The target is an AMP-binding enzyme C-terminal domain-containing protein from rosids, possibly a single domain of it.

Target sequence: MQVPPAELEHLLHTNPEIDDVAVVPYPDEEAGQIPMAFVVRKPGSNITAAQVMEFVAEQVSPYKKIRRVSFINSIPKSPSGKILRRELVAYALSNGSSKL

Starting antibody Fv, with heavy (HC) and light (LC) chains each numbered sequentially: VH: QVQLTESGPGLVAPSQSLSITCTVSGFSLSINAVHWVRQPPGKGLEWLVVIQIGDETEYNSALKSRLSISKDNSKSQVFLKMNSLQTDDTAMYYCARGKSLDYWGQGTTLTVSS VL: DIELTQSPATLSVTPGDSVSLSCRASQSIDDNLHWYQQKSHESPRLLIKYASTLVSGIPSRFSGSGSGTDFTLSINSVETEDFGMYFCQQSDSMPLTFGGGTKLEIK

The two are predicted to dock like this:
């Protein structure tokens, strides 16, 4: 499965509860990679991971579904404004590896 | 105020083609999927086709050779075309939003008859 | 294609009765099951999405339950406005498919 992250990011940016977002390929033993969203909530928002995933699922084919969500304070970007996707993947792997 | 409205020809002869338009308001076609569903008189509902974000389409495989879907985001319109109409294509045709079909148009009747 | 089997085909009830409508899927669809009401000469109206989420504006006497293959729509204390057809629909995989419907009619 290969879905350009920009399409899913564009959709997620239209959600009034979301301030910023990045979508990355996340390693998965069964699928190889799954789409994962990093979401910055707007102030006062209580949007849940399930609500983020439902929002996307309504509009896309099953293989494009967001299957993992993490909430963060800001999306890391280069000086030119490019999302640092490698850093996000590393962040997700370090936070998930020690919590069973 | 989410609204969908279908418009079509009403009566068409067998072997001809159908063109139906779904005009939407209250939401953007660039980020919302629109589905077509039909219902023959007194019968159940049959899903036909979807046009999704990024212009991705999926077709009911039984009808795929006869169907096409397109849209014009700037006009807020979705277009359904069906070729080679037969009398059993007679039905109410609806457009609806999203995979859970949360909003439906009022429908437009198609009658295929000589 | 995923088949949805609704039962019973017809329910005859008196207003005030509580009823349950069944929808069974031919394979697991997780919670990707939606319920609609359709009255004569009207388009369907979404009642419940994703098995159990009540849609805004729908009366709380409607509820949904189930996951996997067995799903139930419940109406607590049926009102006269509730008579009509009820359909289930799955969105787990394409093509989207509908059940054959349950007719709720006055006894």
């Amino acid at each position: 499965m290969q879905v350009p992250p920009a399409e899913l990011e564009h959709l997620l940016h239209t959600n009034p509860e979301i301030d910023d977002v990045a979508v990355v390929p996340y390693p998965d033993e069964e699928a190889g990679q799954i789409p994962m969203a990093f979401v910055v909530r707007k102030p006062g928002s209580n949007i849940t991971a399930a609500q983020v995933m439902e929002f996307v699922a309504e509009q896309v084919s099953p293989y494009k579904k967001i299957r993992r969500v993490s909430f963060i304070n800001s999306i890391p970007k280069s000086p030119s404004g490019k999302i640092l996707r490698r850093e996000l993947v590393a962040y997700a792997l370090s936070n998930g590896s020690s919590k069973l | 105020q989410v609204q969908l409205t279908e418009s079509g020809p009403g009566l068409v002869a067998p072997s001809q083609s159908l063109s139906i338009t779904c005009t939407v308001s209250g939401f953007s076609l660039s980020i919302n999927a629109v589905h077509w569903v039909r219902q023959p008189p007194g019968k159940g509902l049959e899903w036909l086709v979807v046009i999704q974000i990024g212009d991705e389409t999926e077709y009911n495989s039984a009808l795929k050779s006869r169907l096409s879907i397109s849209k014009d985001n700037s006009k807020s319109q979705v277009f359904l075309k069906m070729n080679s109409l037969q009398t059993d294509d007679t039905a109410m045709y609806y457009c609806a939003r999203g995979k859970s079909l949360d909003y439906w148009g009022q429908g437009t009747t198609l009658t295929v008859s000589s | 294609d995923i088949e949805l089997t609704q039962s019973p085909a017809t329910l005859s009830v008196t207003p005030g009765d509580s009823v349950s409508l069944s929808c069974r899927a031919s394979q697991s669809i997780d919670d990707n099951l939606h319920w609609y009401q359709q009255k004569s000469h009207e388009s369907p109206r979404l009642l419940i999405k994703y098995a159990s989420t009540l849609v805004s504006g729908i009366p709380s006497r409607f509820s949904g339950s189930g996951s996997g293959t067995d799903f139930t729509l419940s109406i607590n204390s049926v009102e006269t406005e509730d008579f009509g057809m009820y359909f289930c629909q799955q969105s787990d995989s394409m093509p989207l498919t509908f059940g054959g419907g349950t007719k709720l009619e006055i006894k």

All structures and binding changes here are computed predictions, not measurements.

## Mutant 1: HC E56T and HC E58N

In CDR-H2, HC Glu56 hydrogen-bonds to target Ser61 and Tyr63 and forms a salt bridge with target Lys64, while HC Glu58 only grazes Ser61. With E56T and E58N, the binder is predicted to bind far less tightly than the starting design, which stays in place. The mutant has no reliable pose. Threonine cannot supply the salt bridge, a plausible cost, but the two substitutions cannot be judged separately.

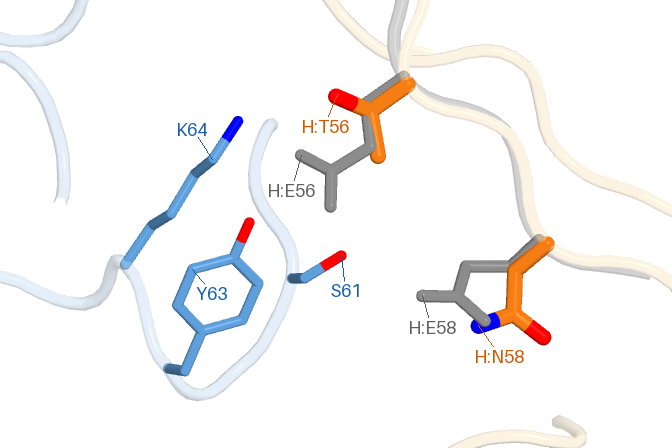
HC E56T and HC E58N are overlaid on the earlier pose near target Ser61, Tyr63 and Lys64, with old side chains in gray, new ones in orange and target residues in blue. Here and below, any dashes link polar atoms that lie close in one sampled model; the description keeps to bonds found in a majority of the models.

## Mutant 2: HC I31V

HC Ile31, in CDR-H1, rests against Leu11 and Thr14 on a target helix. The predicted effect of I31V on binding is positive, and this becomes the best design so far. Valine keeps those contacts and adds target His10. It is still hydrophobic and branched but one carbon smaller, which may let the loop settle more snugly against the helix.

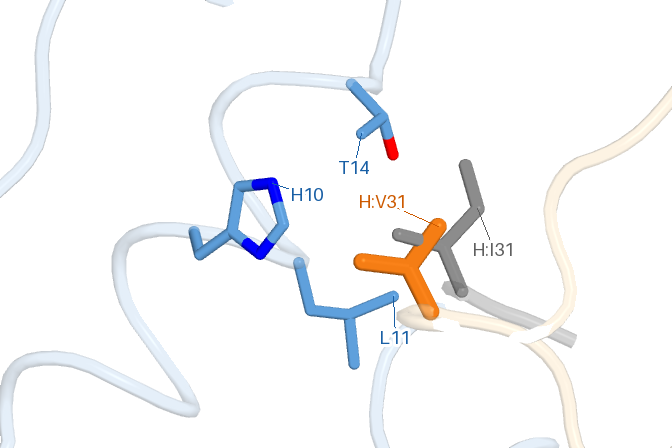
HC I31V is shown with target His10, Leu11 and Thr14.

## Mutant 3: HC K99E and LC Y50K

HC Lys99, in CDR-H3, packs against target Glu58, hydrogen-bonds to it through its own backbone, and bonds to the backbone of target Val60. It also lies near the like charge of target Lys65. LC Tyr50, in CDR-L2, lies against target Glu54 and Glu58, hydrogen-bonding to the latter. The mutant carries K99E and Y50K, and the predicted outcome is a steep decline, so both are dropped.

No dependable pose emerges. A carboxylate at HC 99 would probably be unwelcome beside Glu58 and the backbone carbonyls at the end of that helix, though the LC substitution may contribute.

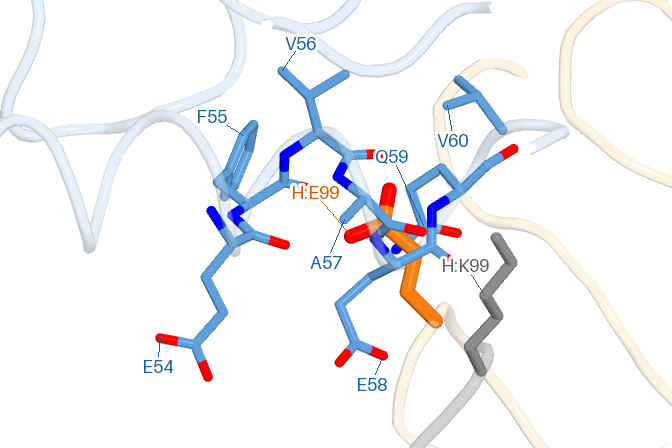
HC K99E is overlaid on the earlier pose beside target residues Glu54 through Val60.

## Mutant 4: HC G98W

HC Gly98, in CDR-H3, makes only marginal contact with target Glu58 and Gln59. With G98W, the binder is expected to bind much less tightly, and glycine stays. The complex cannot be modelled with confidence. An indole may simply not fit here, or the loop may need glycine's backbone freedom to present the residues that follow it.

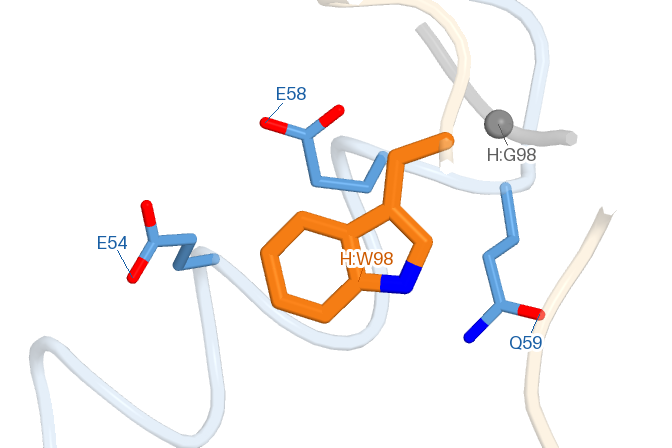
HC G98W is shown with target Glu54, Glu58 and Gln59.

## Mutant 5: HC E56I and LC Y50H

HC Glu56 hydrogen-bonds to target Ser61 and Tyr63, leans on the Tyr63 side chain and pairs with target Lys64. LC Tyr50 covers target Glu54 and Glu58, with a hydrogen bond to Glu58. The computed effect of E56I with Y50H is strongly negative, and neither is kept. The pose is uncertain. Isoleucine offers none of glutamate's polar interactions, which may matter, but its share of the loss is unknown.

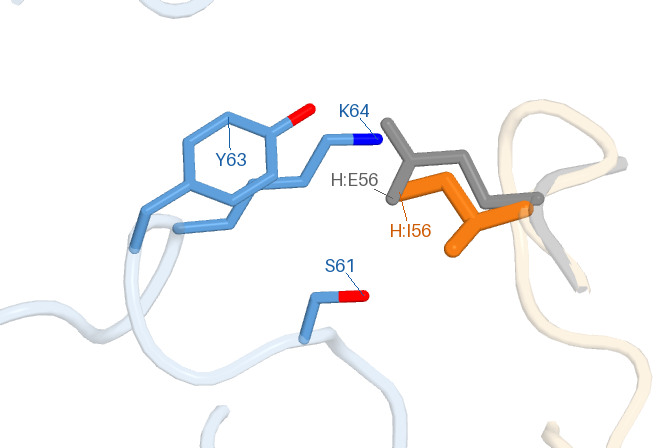
HC E56I is overlaid on the earlier pose with target Ser61, Tyr63 and Lys64.

## Mutant 6: HC G98Q

This substitution returns to HC Gly98, at the fringe of target Glu58 and Gln59. Glutamine takes its place, and the predicted outcome is a large decline, again without a trustworthy pose. Glycine is retained. Since a flexible polar side chain fares as poorly as a bulky aromatic one, the constraint is probably space or backbone shape.

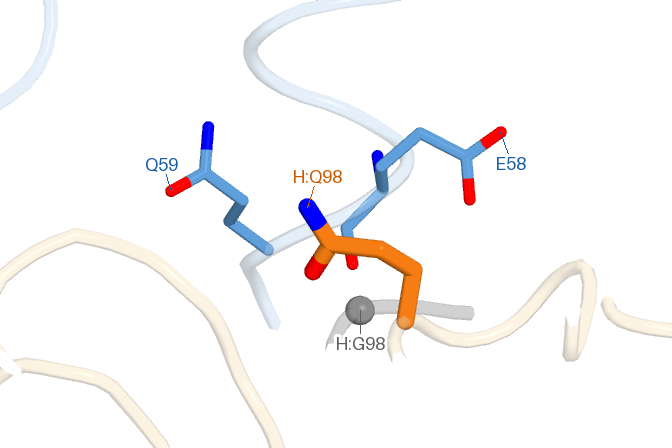
HC G98Q is shown with target Glu58 and Gln59.

## Mutant 7: HC V31W

HC Val31 sits against target His10, Leu11 and Thr14. With V31W, the binder is predicted to bind less tightly than the best design so far, so valine remains. There is no reliable pose to inspect. Valine outperforms both isoleucine and tryptophan, suggesting that this helix face suits a compact hydrophobic group.

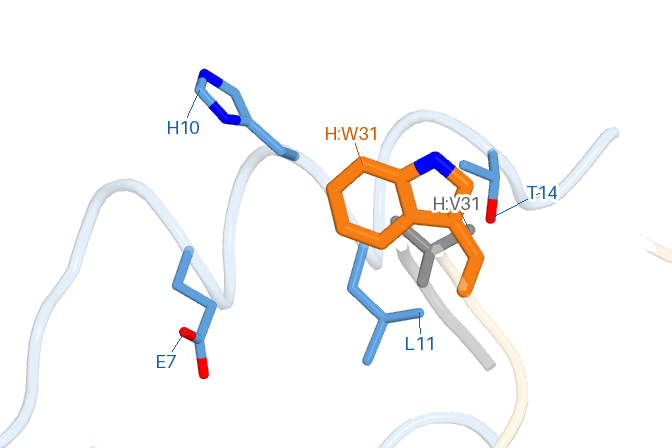
HC V31W is shown with target Glu7, His10, Leu11 and Thr14.

## Mutant 8: HC A33N

HC Ala33, in CDR-H1, packs against target Gln59 and hydrogen-bonds to it through its own backbone. The modelled effect of A33N on binding is sharply negative, and it is discarded. The mutant cannot be placed confidently on the target. Asparagine could in principle bond to glutamine, but its extra bulk likely crowds Gln59 away from the backbone contact.

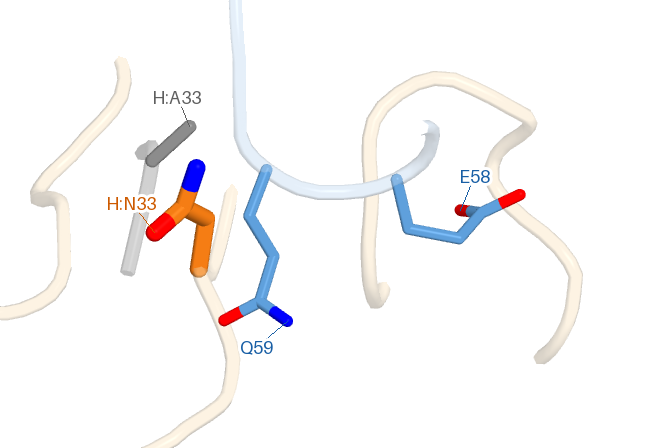
HC A33N is shown with target Glu58 and Gln59.

## Mutant 9: HC Q52Y

HC Gln52, in CDR-H2, touches Val60 and hydrogen-bonds to Ser61 in a target loop. The substitution is Q52Y, and the predicted outcome is a large improvement, making this the best design so far.

The ring lies against both Val60 and Ser61. HC Ile53 gains packing with target Gln59, and HC Glu56 trades its hydrogen bond to Ser61 for packing. HC Lys99 loses its bond to the Val60 backbone, and LC Asp31 comes near the like charge of target Glu54. Broader surface contact apparently outweighs these costs, perhaps because exposed hydrogen bonds gain little over bonds to water.

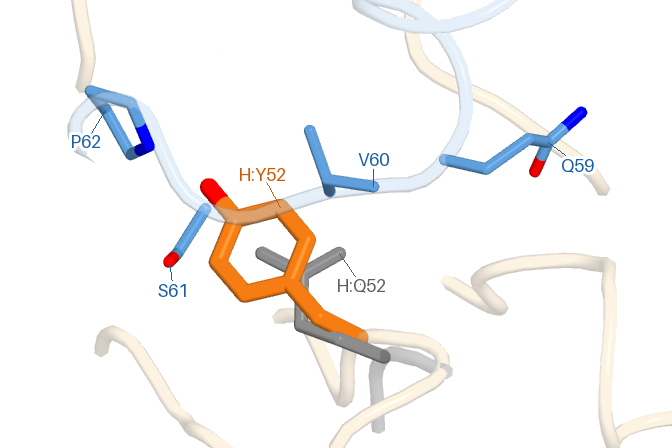
HC Q52Y is shown with target Gln59, Val60, Ser61 and Pro62.

## Mutant 10: HC N32G and LC N32K

HC Asn32, in CDR-H1, touches and hydrogen-bonds to target Gln59, while LC Asn32, in CDR-L1, has no consistent target contact. With HC N32G and LC N32K, the binder is expected to bind more tightly, and both join the best design so far.

The glycine only brushes Gln59, the lysine only brushes target Glu54, and HC Ser30 gains a hydrogen bond to target His10. Glycine may let CDR-H1 adjust, and lysine may complement the acidic surface nearby. Neither is tested alone, so the credit belongs to the pair.

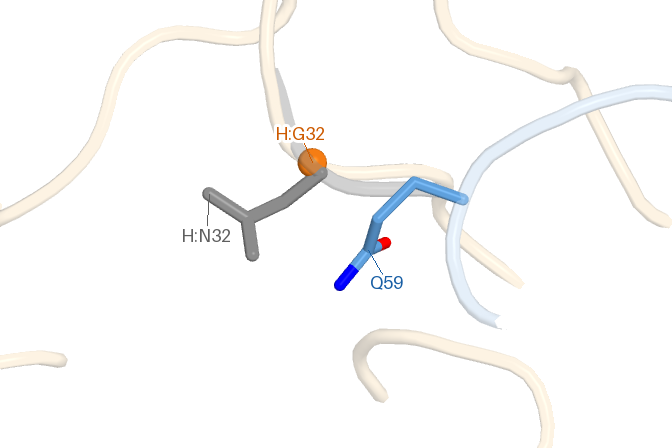
HC N32G is shown with target Gln59.

## Mutant 11: HC E56W

HC Glu56 now packs against target Ser61 and Lys64 and keeps its salt bridge to Lys64, although it is also near the like charge of target Glu7. The predicted effect of E56W is negative, so glutamate stays. Tryptophan contacts Ser61 and target Tyr63 but gives up Lys64. The aromatic packing seems insufficient to replace the charge pair.

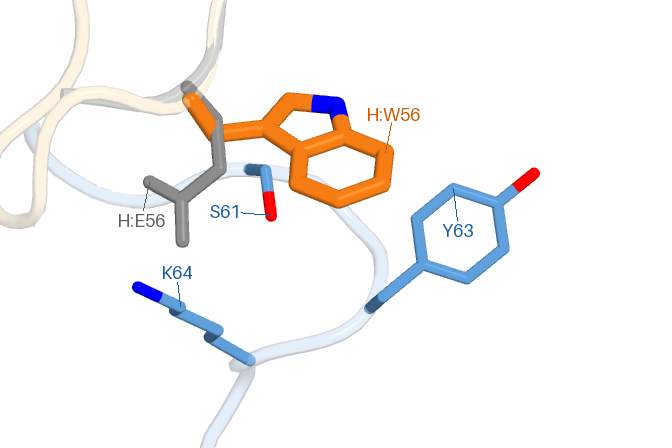
HC E56W is shown with target Ser61, Tyr63 and Lys64.

## Mutant 12: HC G54N

HC Gly54, in CDR-H2, lies at the edge of contact with target Glu7 and Lys64. It becomes asparagine, and the computed outcome for binding is a decline, so G54N is set aside.

Asparagine engages those residues no more closely. HC Glu56 regains a hydrogen bond to target Ser61 and HC Lys99 is no longer close to target Lys65, but HC Tyr52 loses packing with target Pro62, as does HC Ile53 with Glu7. A side chain here probably shifts the loop at its neighbors' expense.

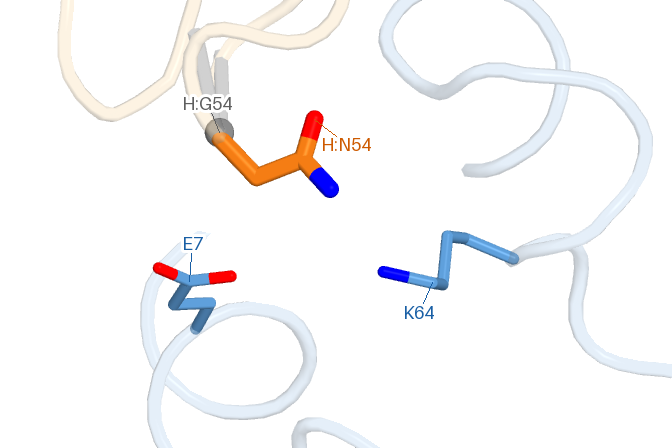
HC G54N is shown with target Glu7 and Lys64.

## Mutant 13: HC Y52W

HC Tyr52 spans target Val60, Ser61 and Pro62. With Y52W, the binder is predicted to bind about as tightly, and tyrosine is kept. Tryptophan covers the same residues and also reaches target Gln59. An aromatic face seems to be what counts, with no evident benefit from a larger one.

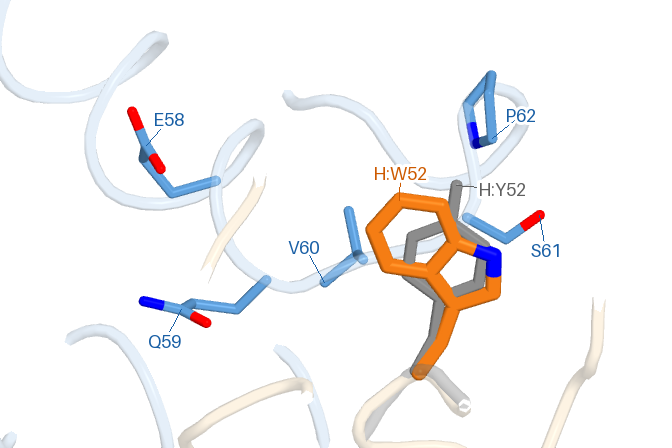
HC Y52W is shown with target residues Glu58 through Pro62.

## Mutant 14: HC I53K and HC E56D

HC Ile53, in CDR-H2, nestles among target Glu7, Leu11, Gln59 and Val60, with a hydrogen bond between its backbone and that of Gln59. HC Glu56 contacts target Ser61 and pairs with target Lys64, near Glu7. The predicted effect of I53K with E56D is strongly negative, and both are dropped.

Lysine keeps the backbone bond, still touches Glu7 and Leu11, and bonds to target His10, but loses packing with Gln59 and Val60. Aspartate preserves the salt bridge and bonds to Ser61, and HC Tyr52 reaches Gln59. In CDR-H1, however, HC Ser30 and HC Val31 lose His10, and HC Ala33 loses its bond to Gln59. A charge in isoleucine's partly hydrophobic site is the likelier cause, though aspartate cannot be cleared.

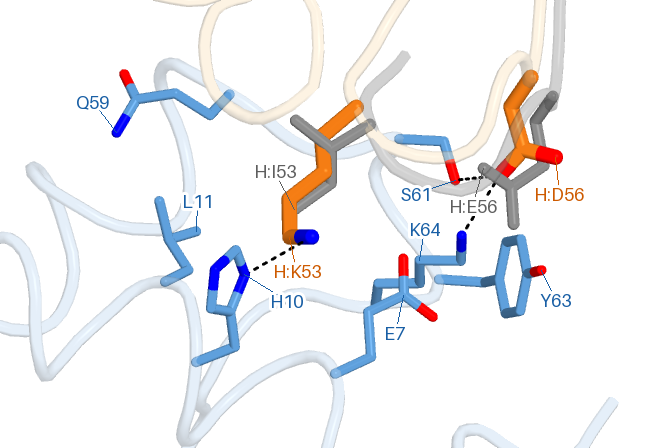
HC I53K and HC E56D are shown with target Glu7, His10, Leu11, Gln59, Ser61, Tyr63 and Lys64.

## Mutant 15: HC G54R

HC Gly54 makes only glancing contact with target Glu7 and Lys64. Arginine replaces it, and the predicted outcome is a large decline, leaving glycine in place. Arginine packs against Glu7 and forms a salt bridge with it, but approaches the positive Lys64, while HC Ile53 loses Glu7 and target Leu11. As with asparagine, the added side chain seems to unseat Ile53, and the new charge pair does not compensate.

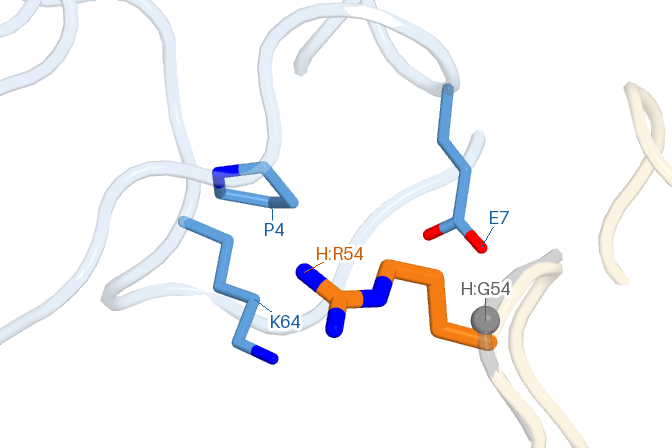
HC G54R is shown with target Pro4, Glu7 and Lys64.

## Mutant 16: LC Y50N

LC Tyr50 lies against target Glu54 and hydrogen-bonds to target Glu58. With Y50N, the binder is expected to bind about as tightly, and the best design so far keeps tyrosine. Asparagine hardly reaches Glu54, but framework residue LC Lys49 gains a salt bridge to Glu58, and LC Asp31 is no longer close to Glu54. These electrostatic changes may offset the lost tyrosine contacts.

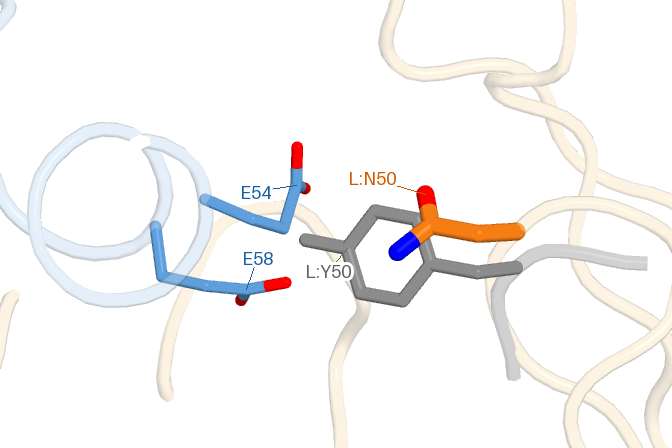
LC Y50N is shown with target Glu54 and Glu58.

## Mutant 17: HC E56L

HC Glu56 rests on target Ser61 and Lys64, forming a salt bridge with the lysine despite nearby target Glu7. The modelled effect of E56L is negative, and it is not adopted. Leucine packs against the same residues, and HC Lys99 is no longer near target Lys65. With packing preserved, the missing salt bridge is the most likely explanation, as it is for tryptophan.

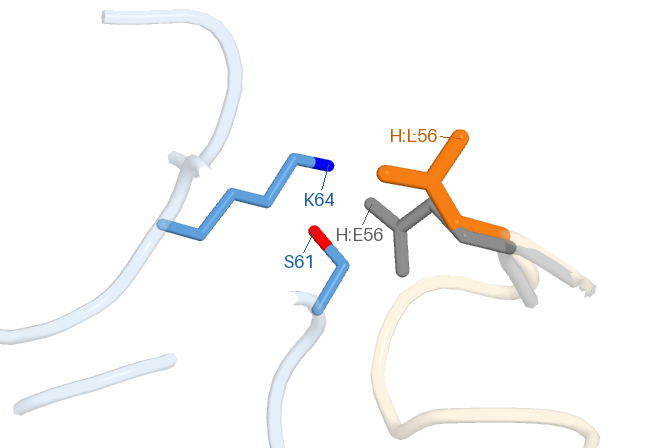
HC E56L is shown with target Ser61 and Lys64.

## The final design and what the target favors

The best design overall is mutant 10, carrying HC I31V, HC N32G, HC Q52Y and LC N32K. Its interface is modelled with confidence, and it is predicted to bind far more tightly than the starting design.

Final sequence: VH: QVQLTESGPGLVAPSQSLSITCTVSGFSLSVGAVHWVRQPPGKGLEWLVVIYIGDETEYNSALKSRLSISKDNSKSQVFLKMNSLQTDDTAMYYCARGKSLDYWGQGTTLTVSS VL: DIELTQSPATLSVTPGDSVSLSCRASQSIDDKLHWYQQKSHESPRLLIKYASTLVSGIPSRFSGSGSGTDFTLSINSVETEDFGMYFCQQSDSMPLTFGGGTKLEIK

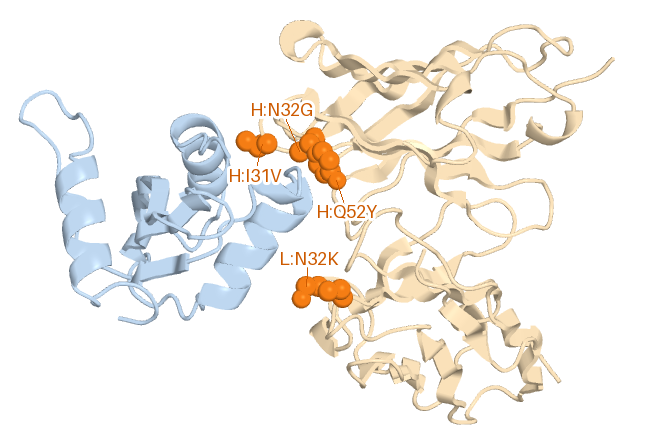
The final complex is shown with the target in pale blue, the binder in pale orange and side chains that differ from the start as orange spheres.

The predictions favor an interface carried mainly by the heavy chain, with an aromatic residue at HC 52 over target Val60, Ser61 and Pro62, and a compact valine at HC 31 against target His10, Leu11 and Thr14. They support keeping isoleucine at HC 53, between target Leu11 and Val60, and glutamate at HC 56, opposite target Lys64. HC Lys99 and HC Ser100 hold target Glu58 through hydrogen bonds, many involving the backbone, although neither position is tested alone. Glycine at HC 32 and lysine at LC 32 are favored as a pair, while LC 50 accepts tyrosine or asparagine.

Light contact does not imply spare room: the predictions favor keeping glycine at HC 54 and HC 98 and alanine at HC 33. They argue against bulk at HC 31, hydrophobic replacements at HC 56 and, less certainly, a positive charge at HC 53 or a negative one at HC 99. New polar contacts are best avoided when they come at the cost of packing around HC 52 and HC 53.